# Reading a nanobody interface on IbaG

The binder covered a helical face and a neighbouring strand of the acid stress protein IbaG from Buchnera aphidicola, a surface mixing hydrophobic side chains with lysines. Nothing was measured in the lab: structures and outcomes alike came from computational prediction.

Target sequence: MQLDKIQNTIKNQLNLKKVLISNHNNHFLITAIGNSFIGMNSLKRQKSIYKILMPYFLTKEIHAVQIQAYTVSEWDQKKFNEK

Starting nanobody: QVQLQESGGGLVQAGGSLRLSCAASGGTISTYDIAWFRQAPGKAREFAAGIYTFVDVTDYEDSVKGRFTISRDNAKNTMYLQMNSLKPEDTAVYYCAARPELVFSSVSDLSEFDYWGKGTQVTVSS

Co-folded model of the target and the binder:
Amino acid sequence: MQLDKIQNTIKNQLNLKKVLISNHNNHFLITAIGNSFIGMNSLKRQKSIYKILMPYFLTKEIHAVQIQAYTVSEWDQKKFNEK
Amino acid sequence: QVQLQESGGGLVQAGGSLRLSCAASGGTISTYDIAWFRQAPGKAREFAAGIYTFVDVTDYEDSVKGRFTISRDNAKNTMYLQMNSLKPEDTAVYYCAARPELVFSSVSDLSEFDYWGKGTQVTVSS
């Protein structure tokens, strides 16, 4: 499994600032951060990432994902609230 | 809540075709991931075909690719499995299943499906 390839594919196709991926037994947590999400609700953001990941589901490289998608300001607020 | 009922099973000669139907009631399945699983005598229930509804993508078990087609008619609240070029090894009880579309896991994972039909027998004679 090449996490760097998946991360770069998501980042480049959606023009994002940052993509963080962790993998535990083909269950992936994906955190995507970028202002391309401005004006998009959570479902629309998740759909855009899920579509990019479909080839990996079909090859069985990914079994399940959890998708967290933020604008830059939403991400900054999340980090502030976690302190 | 959602209840699923298969029909269309039966006995068919090898090389033949069958079309399975799965009617839903008690709720609308238009936004659910849908799948067909099958269980041959003495074997575990295995994935055959499924739809990732949120992204409109289909997946098939390798042994049925090119022969089976999963589809749905949302107006009729019904899913289908068209089975062509049937082989004796396709003999099994076929189950339709549904799950919410925002699960984000493989449609081949039977543990992620909440709603199941009772099954319909397909027997392919040589």

Numbering runs sequentially along each chain, not by an antibody scheme. In the binder's CDR2, Y52, F54, V55, V57 and D59 lay along the target from K47 to K60. In CDR3, L102 touched target L43, while F104 and S106 made backbone hydrogen bonds with target V65 and H63. Each variant was built on the current lead, initially this design, and compared with it.

## 1. Y52W, V103L and F104S

The predicted effect on binding was a large reduction, with no reliable pose. Y52 had rested on target M54 and F57, and F104 on target Q46, Y50 and V65. Serine cannot fill a ring's space, but the other mutations may have contributed.

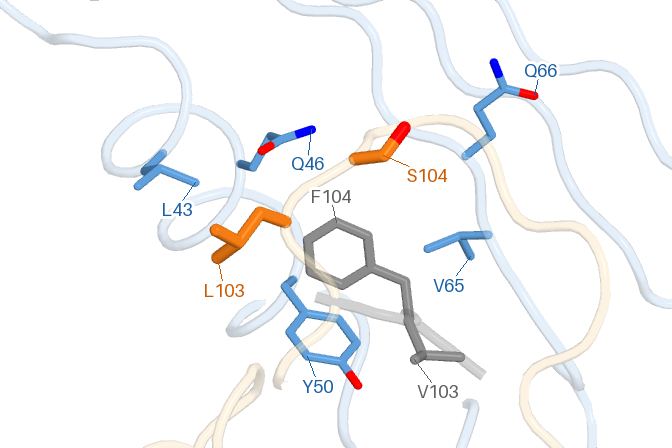
F104S and V103L laid onto the earlier pose near target Q46, Y50 and V65, with old side chains gray, new ones orange and target residues blue. Only one of the repeated predictions is pictured each time, with dashes for its possible hydrogen bonds; the text goes by what most predictions agree on, which may be fewer bonds.

## 2. F104Y and S106V

The modelled grip tightened, making this the current lead. Y104 kept the ring's contacts and added a hydrogen bond to target Q46. V106 kept the backbone bond and added packing against target F57 and H63, as suits a nonpolar side chain. Either could explain the gain.

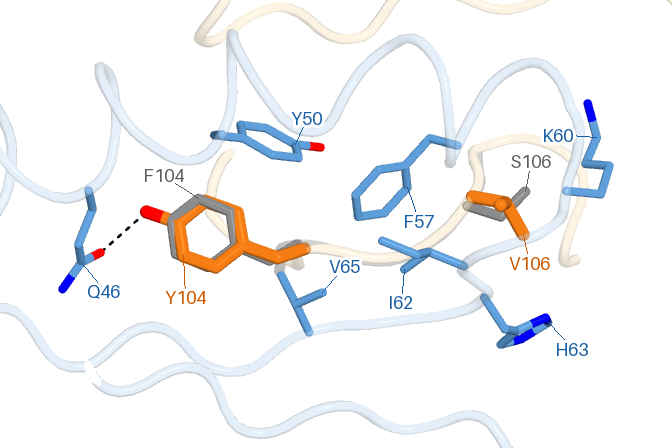
F104Y and S106V beside target Q46, F57 and H63.

## 3. V57Y and Y104V

The outcome was a large predicted loss of binding, with no dependable pose. Tyrosine may have crowded V57's place against target M54 and L58, or valine may have been too short to replace the ring at 104.

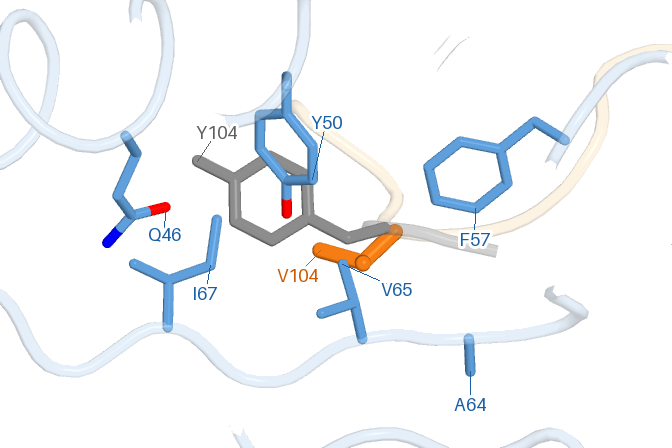
Y104V near target Q46, Y50 and V65.

## 4. F54W and S105I

The computed effect was a steep reduction, and the pose became uncertain. F54 had touched target L43, K47 and Y50, and S105 had sat against target A64. Both replacements were larger, so crowding was plausible at either site.

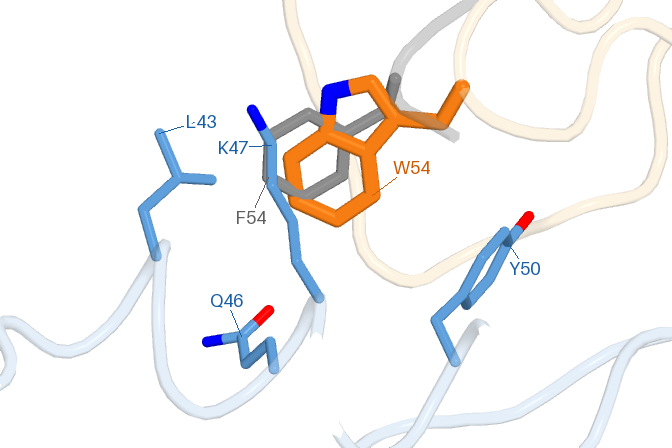
F54W near target L43, K47 and Y50.

## 5. F54Y and E101D

The predicted grip tightened, and both mutations entered the current lead. E101 had made no steady contact, whereas the shorter D101 formed a salt bridge and a backbone hydrogen bond with target K47. Y54 gave up target L43 and Y50 but kept K47, which binder Y104 now also touched. Gathering around this lysine probably helped.

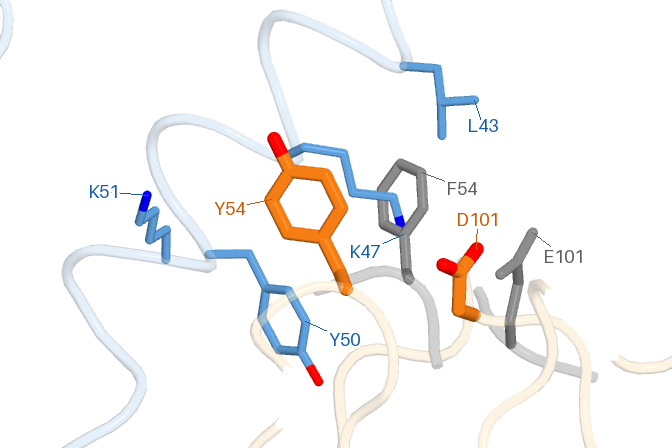
F54Y and E101D around target K47 and Y50.

## 6. D33W and Y54W

The outcome was a heavy loss of predicted binding, with no trustworthy pose. D33, in CDR1, had only grazed target Y50, and Y54 had lain against target K47. Tryptophan at 54 had now failed twice, though never alone.

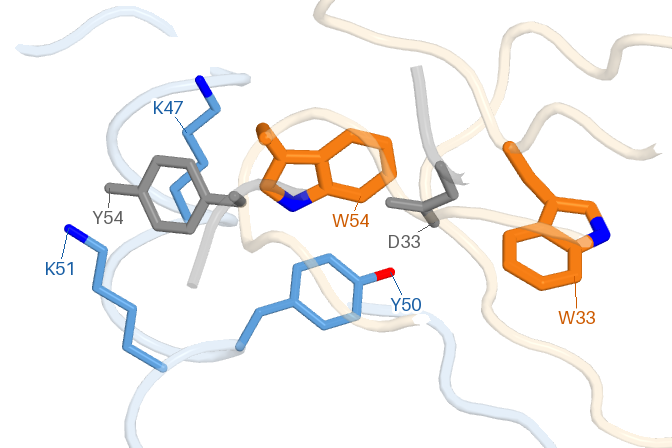
Y54W near target K47, Y50 and K51.

## 7. Y104F and L110E

The predicted effect was neutral, so the current lead stayed. F104 lost the hydrogen bond to target Q46 but kept its packing, and D101 lost its backbone bond to target K47. Position 110 made no steady contact either way. The ring at 104 apparently mattered more than its hydroxyl.

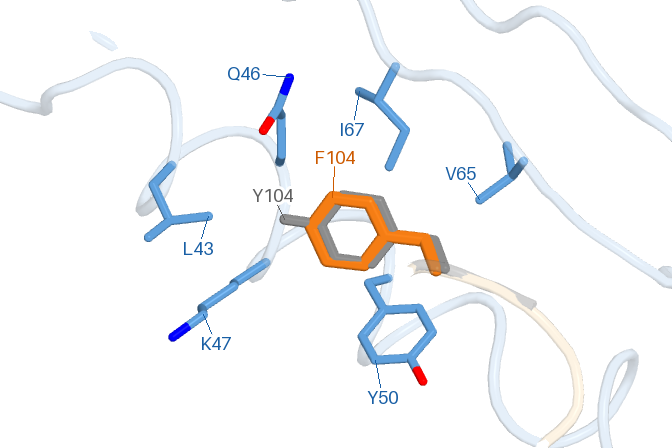
Y104F among target Q46, K47, Y50 and V65.

## 8. L102D and D109S

The modelled grip loosened sharply, leaving no reliable pose. Aspartate put a charge where L102 had touched hydrophobic target L43, and serine shortened the residue that had hydrogen-bonded to target H63. Their effects could not be separated.

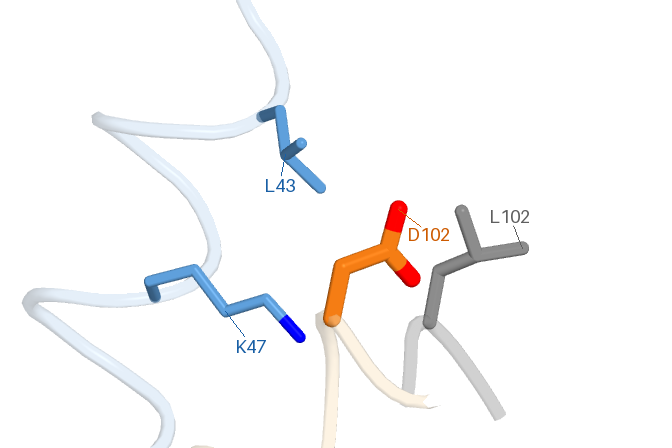
L102D laid onto the earlier pose near target L43 and K47.

## 9. Y52L and Y104F

The outcome was a large computed loss of binding. L52 no longer reached target M54 or F57 and merely brushed Y50, while F104 kept its packing. Since Y104F had been tolerated in variant 7, losing the tyrosine at 52 was the likelier cause.

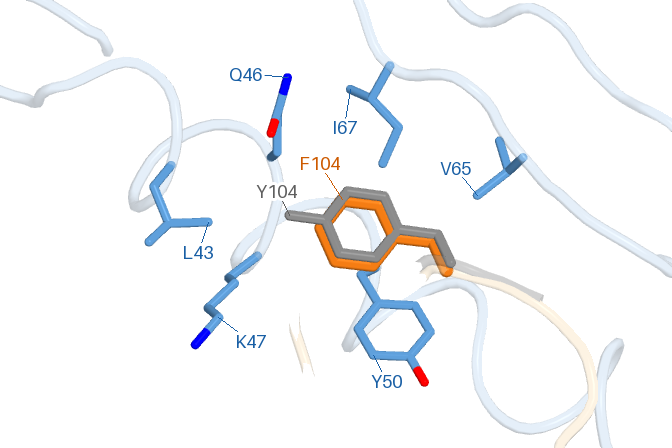
Y104F beside target Q46, Y50 and V65.

## 10. Y54H and D109P

The predicted effect was a large reduction, with no settled pose. Histidine offered target K47 a smaller, more polar ring. Proline removed the side chain that had met target H63 and may also have distorted CDR3.

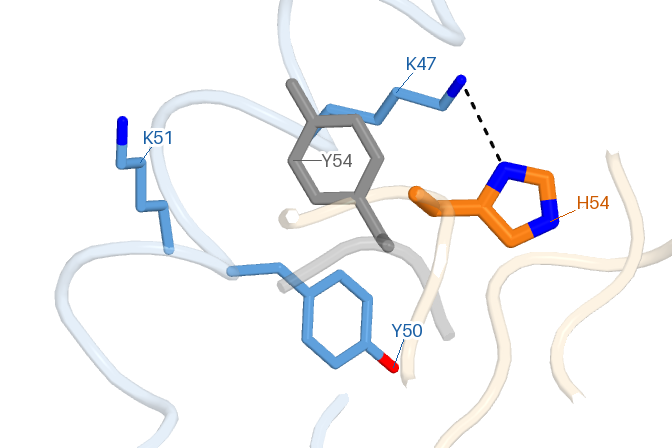
Y54H near target K47, Y50 and K51.

## 11. Y54F and V106S

The predicted grip loosened with these two reversions. S106 kept its backbone bond but lost the packing on target F57 and H63. F54 regained target L43 and Y50, and V55 also reached Y50, yet D101 and Y104 let go of target K47. The recovered packing apparently did not compensate.

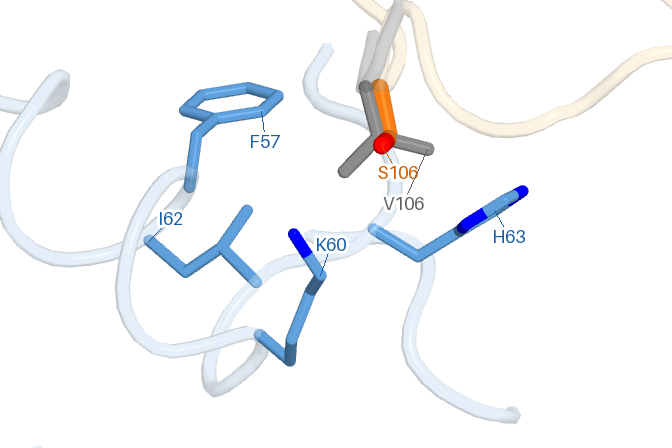
V106S near target F57 and H63.

## 12. Y52N, Y54F and V103I

The outcome was a severe loss of modelled binding, with no credible pose. Small, polar asparagine was a poor match for Y52's partners, target M54 and F57. Y54 also lost its hydroxyl, while V103 had scarcely touched target Y50.

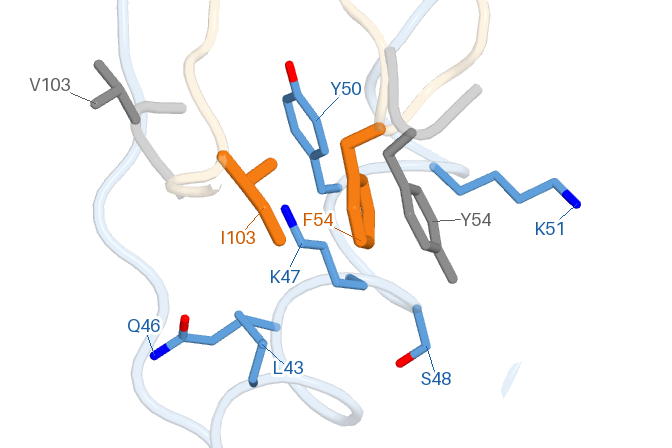
Y54F and V103I laid onto the earlier pose near target K47 and Y50.

## 13. D33W, Y52P and V106I

The computed effect was a large reduction, and no reliable pose emerged. Proline removed the aromatic ring at 52, while tryptophan and isoleucine added bulk near target Y50 and F57, respectively. Isoleucine at 106 could not be judged in this company.

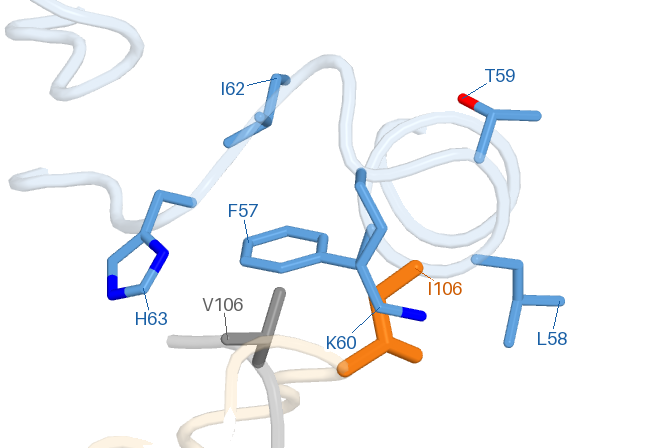
V106I laid onto the earlier pose near target F57 and H63.

## 14. V55P, D59G and S105Y

The predicted grip loosened greatly, and the pose was uncertain. V55 had lain on target K51 and M54, D59 had paired with target K60, and S105 had met target A64. A constrained backbone, a lost salt bridge or crowding could each have been responsible.

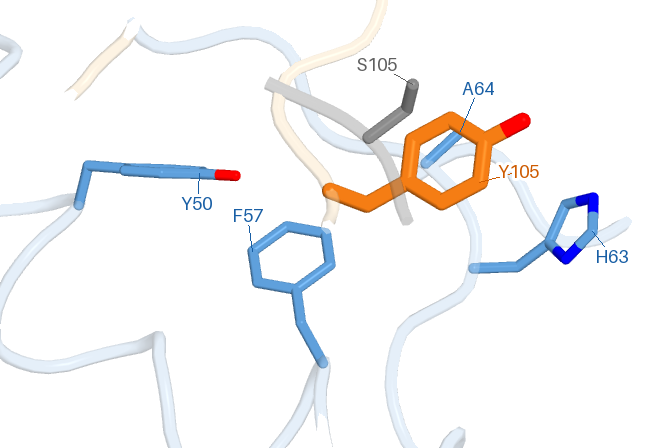
S105Y near target H63 and A64.

## 15. Y52L and D59S

The outcome was a large predicted loss of binding. Leucine at 52 had still allowed a pose in variant 9, but here none was dependable. Losing D59's salt bridge to target K60 may have weakened CDR2's hold further.

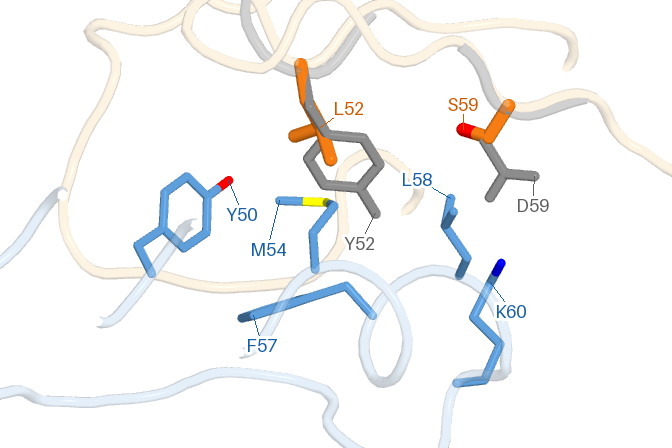
Y52L and D59S laid onto the earlier pose near target M54, F57 and K60.

## 16. Y52N and Y54F

The modelled effect was a steep reduction, again without a reliable pose, so variant 12 had not needed V103I to fail. F54 had supported a pose in earlier designs, which pointed toward Y52N and the removal of the ring from target M54 and F57.

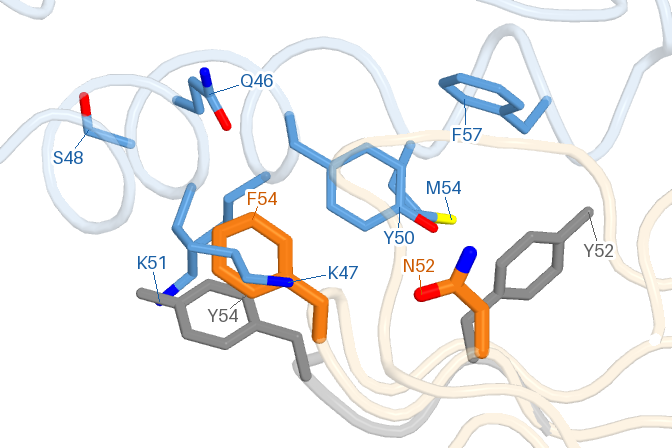
Y52N and Y54F laid onto the earlier pose near target K47, M54 and F57.

## 17. Y104F and V106T

The predicted grip loosened greatly. T106 held target H63 but lost F57, as did binder Y52. F104 no longer touched target K47, and D101 lost its backbone bond there. A polar group at 106 probably suited F57 poorly, although the contacts did not fully explain why this fared worse than the serine in variant 11.

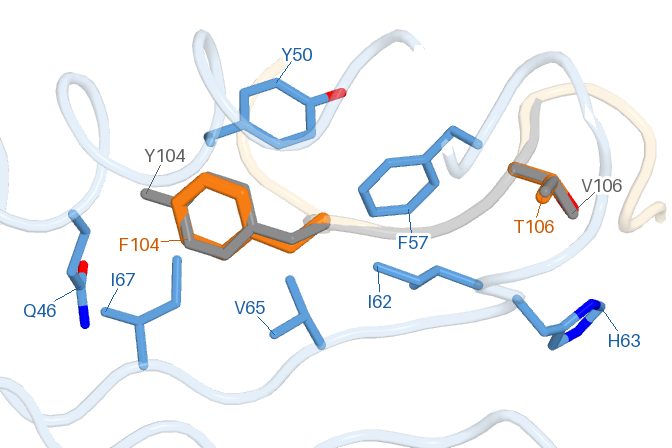
Y104F and V106T near target Y50, F57 and H63.

## 18. L102G, Y104F and E112K

The outcome was a gain in predicted binding, and this became the current lead. G102 hardly touched target L43, F104 kept its packing, and position 112 still made no steady contact. D101 lost its backbone bond to target K47, and D109 left target H63. These contacts did not explain the gain; glycine may have relaxed the loop, but no mutation was isolated.

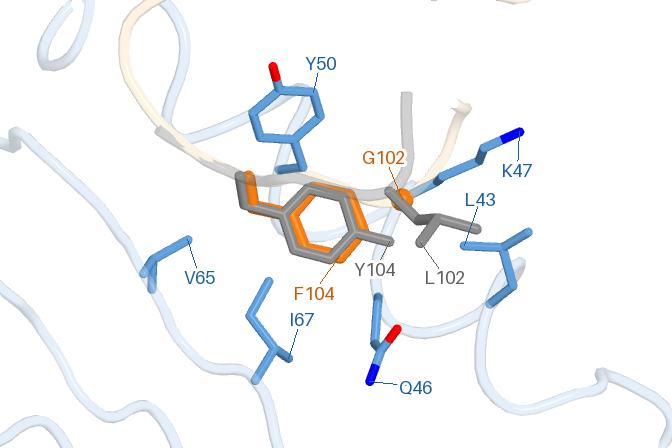
Y104F and L102G near target L43, K47 and Y50.

## The final design

Variant 18 was the best overall, with a confidently modelled interface and far better predicted binding than the start. It carried F54Y, E101D, L102G, S106V and E112K, with position 104 back to phenylalanine.

Final nanobody: QVQLQESGGGLVQAGGSLRLSCAASGGTISTYDIAWFRQAPGKAREFAAGIYTYVDVTDYEDSVKGRFTISRDNAKNTMYLQMNSLKPEDTAVYYCAARPDGVFSVVSDLSKFDYWGKGTQVTVSS

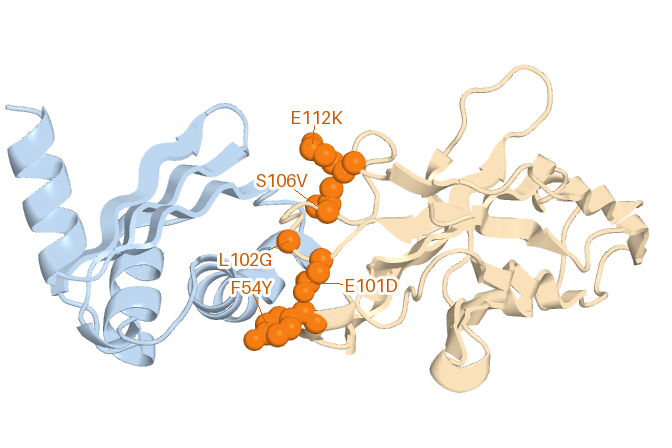
The final complex, with the target pale blue, the binder pale orange and side chains that differ from the start as orange spheres.

## What IbaG wants from a binder

The predictions favor two aromatic anchors: tyrosine at binder position 52 against target M54 and F57, and phenylalanine or tyrosine at 104 against target Q46, K47, Y50 and V65. They also favor nonpolar valine at 106 beside target F57, with the backbone bonds from 104 and 106 to target V65 and H63 preserved.

Around this core, the best models paired binder D101 and Y54 with target K47, and binder D59 with target K60. They kept valines at 55 and 57 on the helical face and a small serine at 105. Binder contacts from L102 and D109 appeared dispensable in the final setting.

The predictions argue against replacing Y52, losing the ring at 104 or making 106 polar. Tryptophan at 33 or 54, bulk at 105 and prolines in the contact loops also appeared only in poorly rated variants. Every variant combined mutations, so these warnings remain inferences.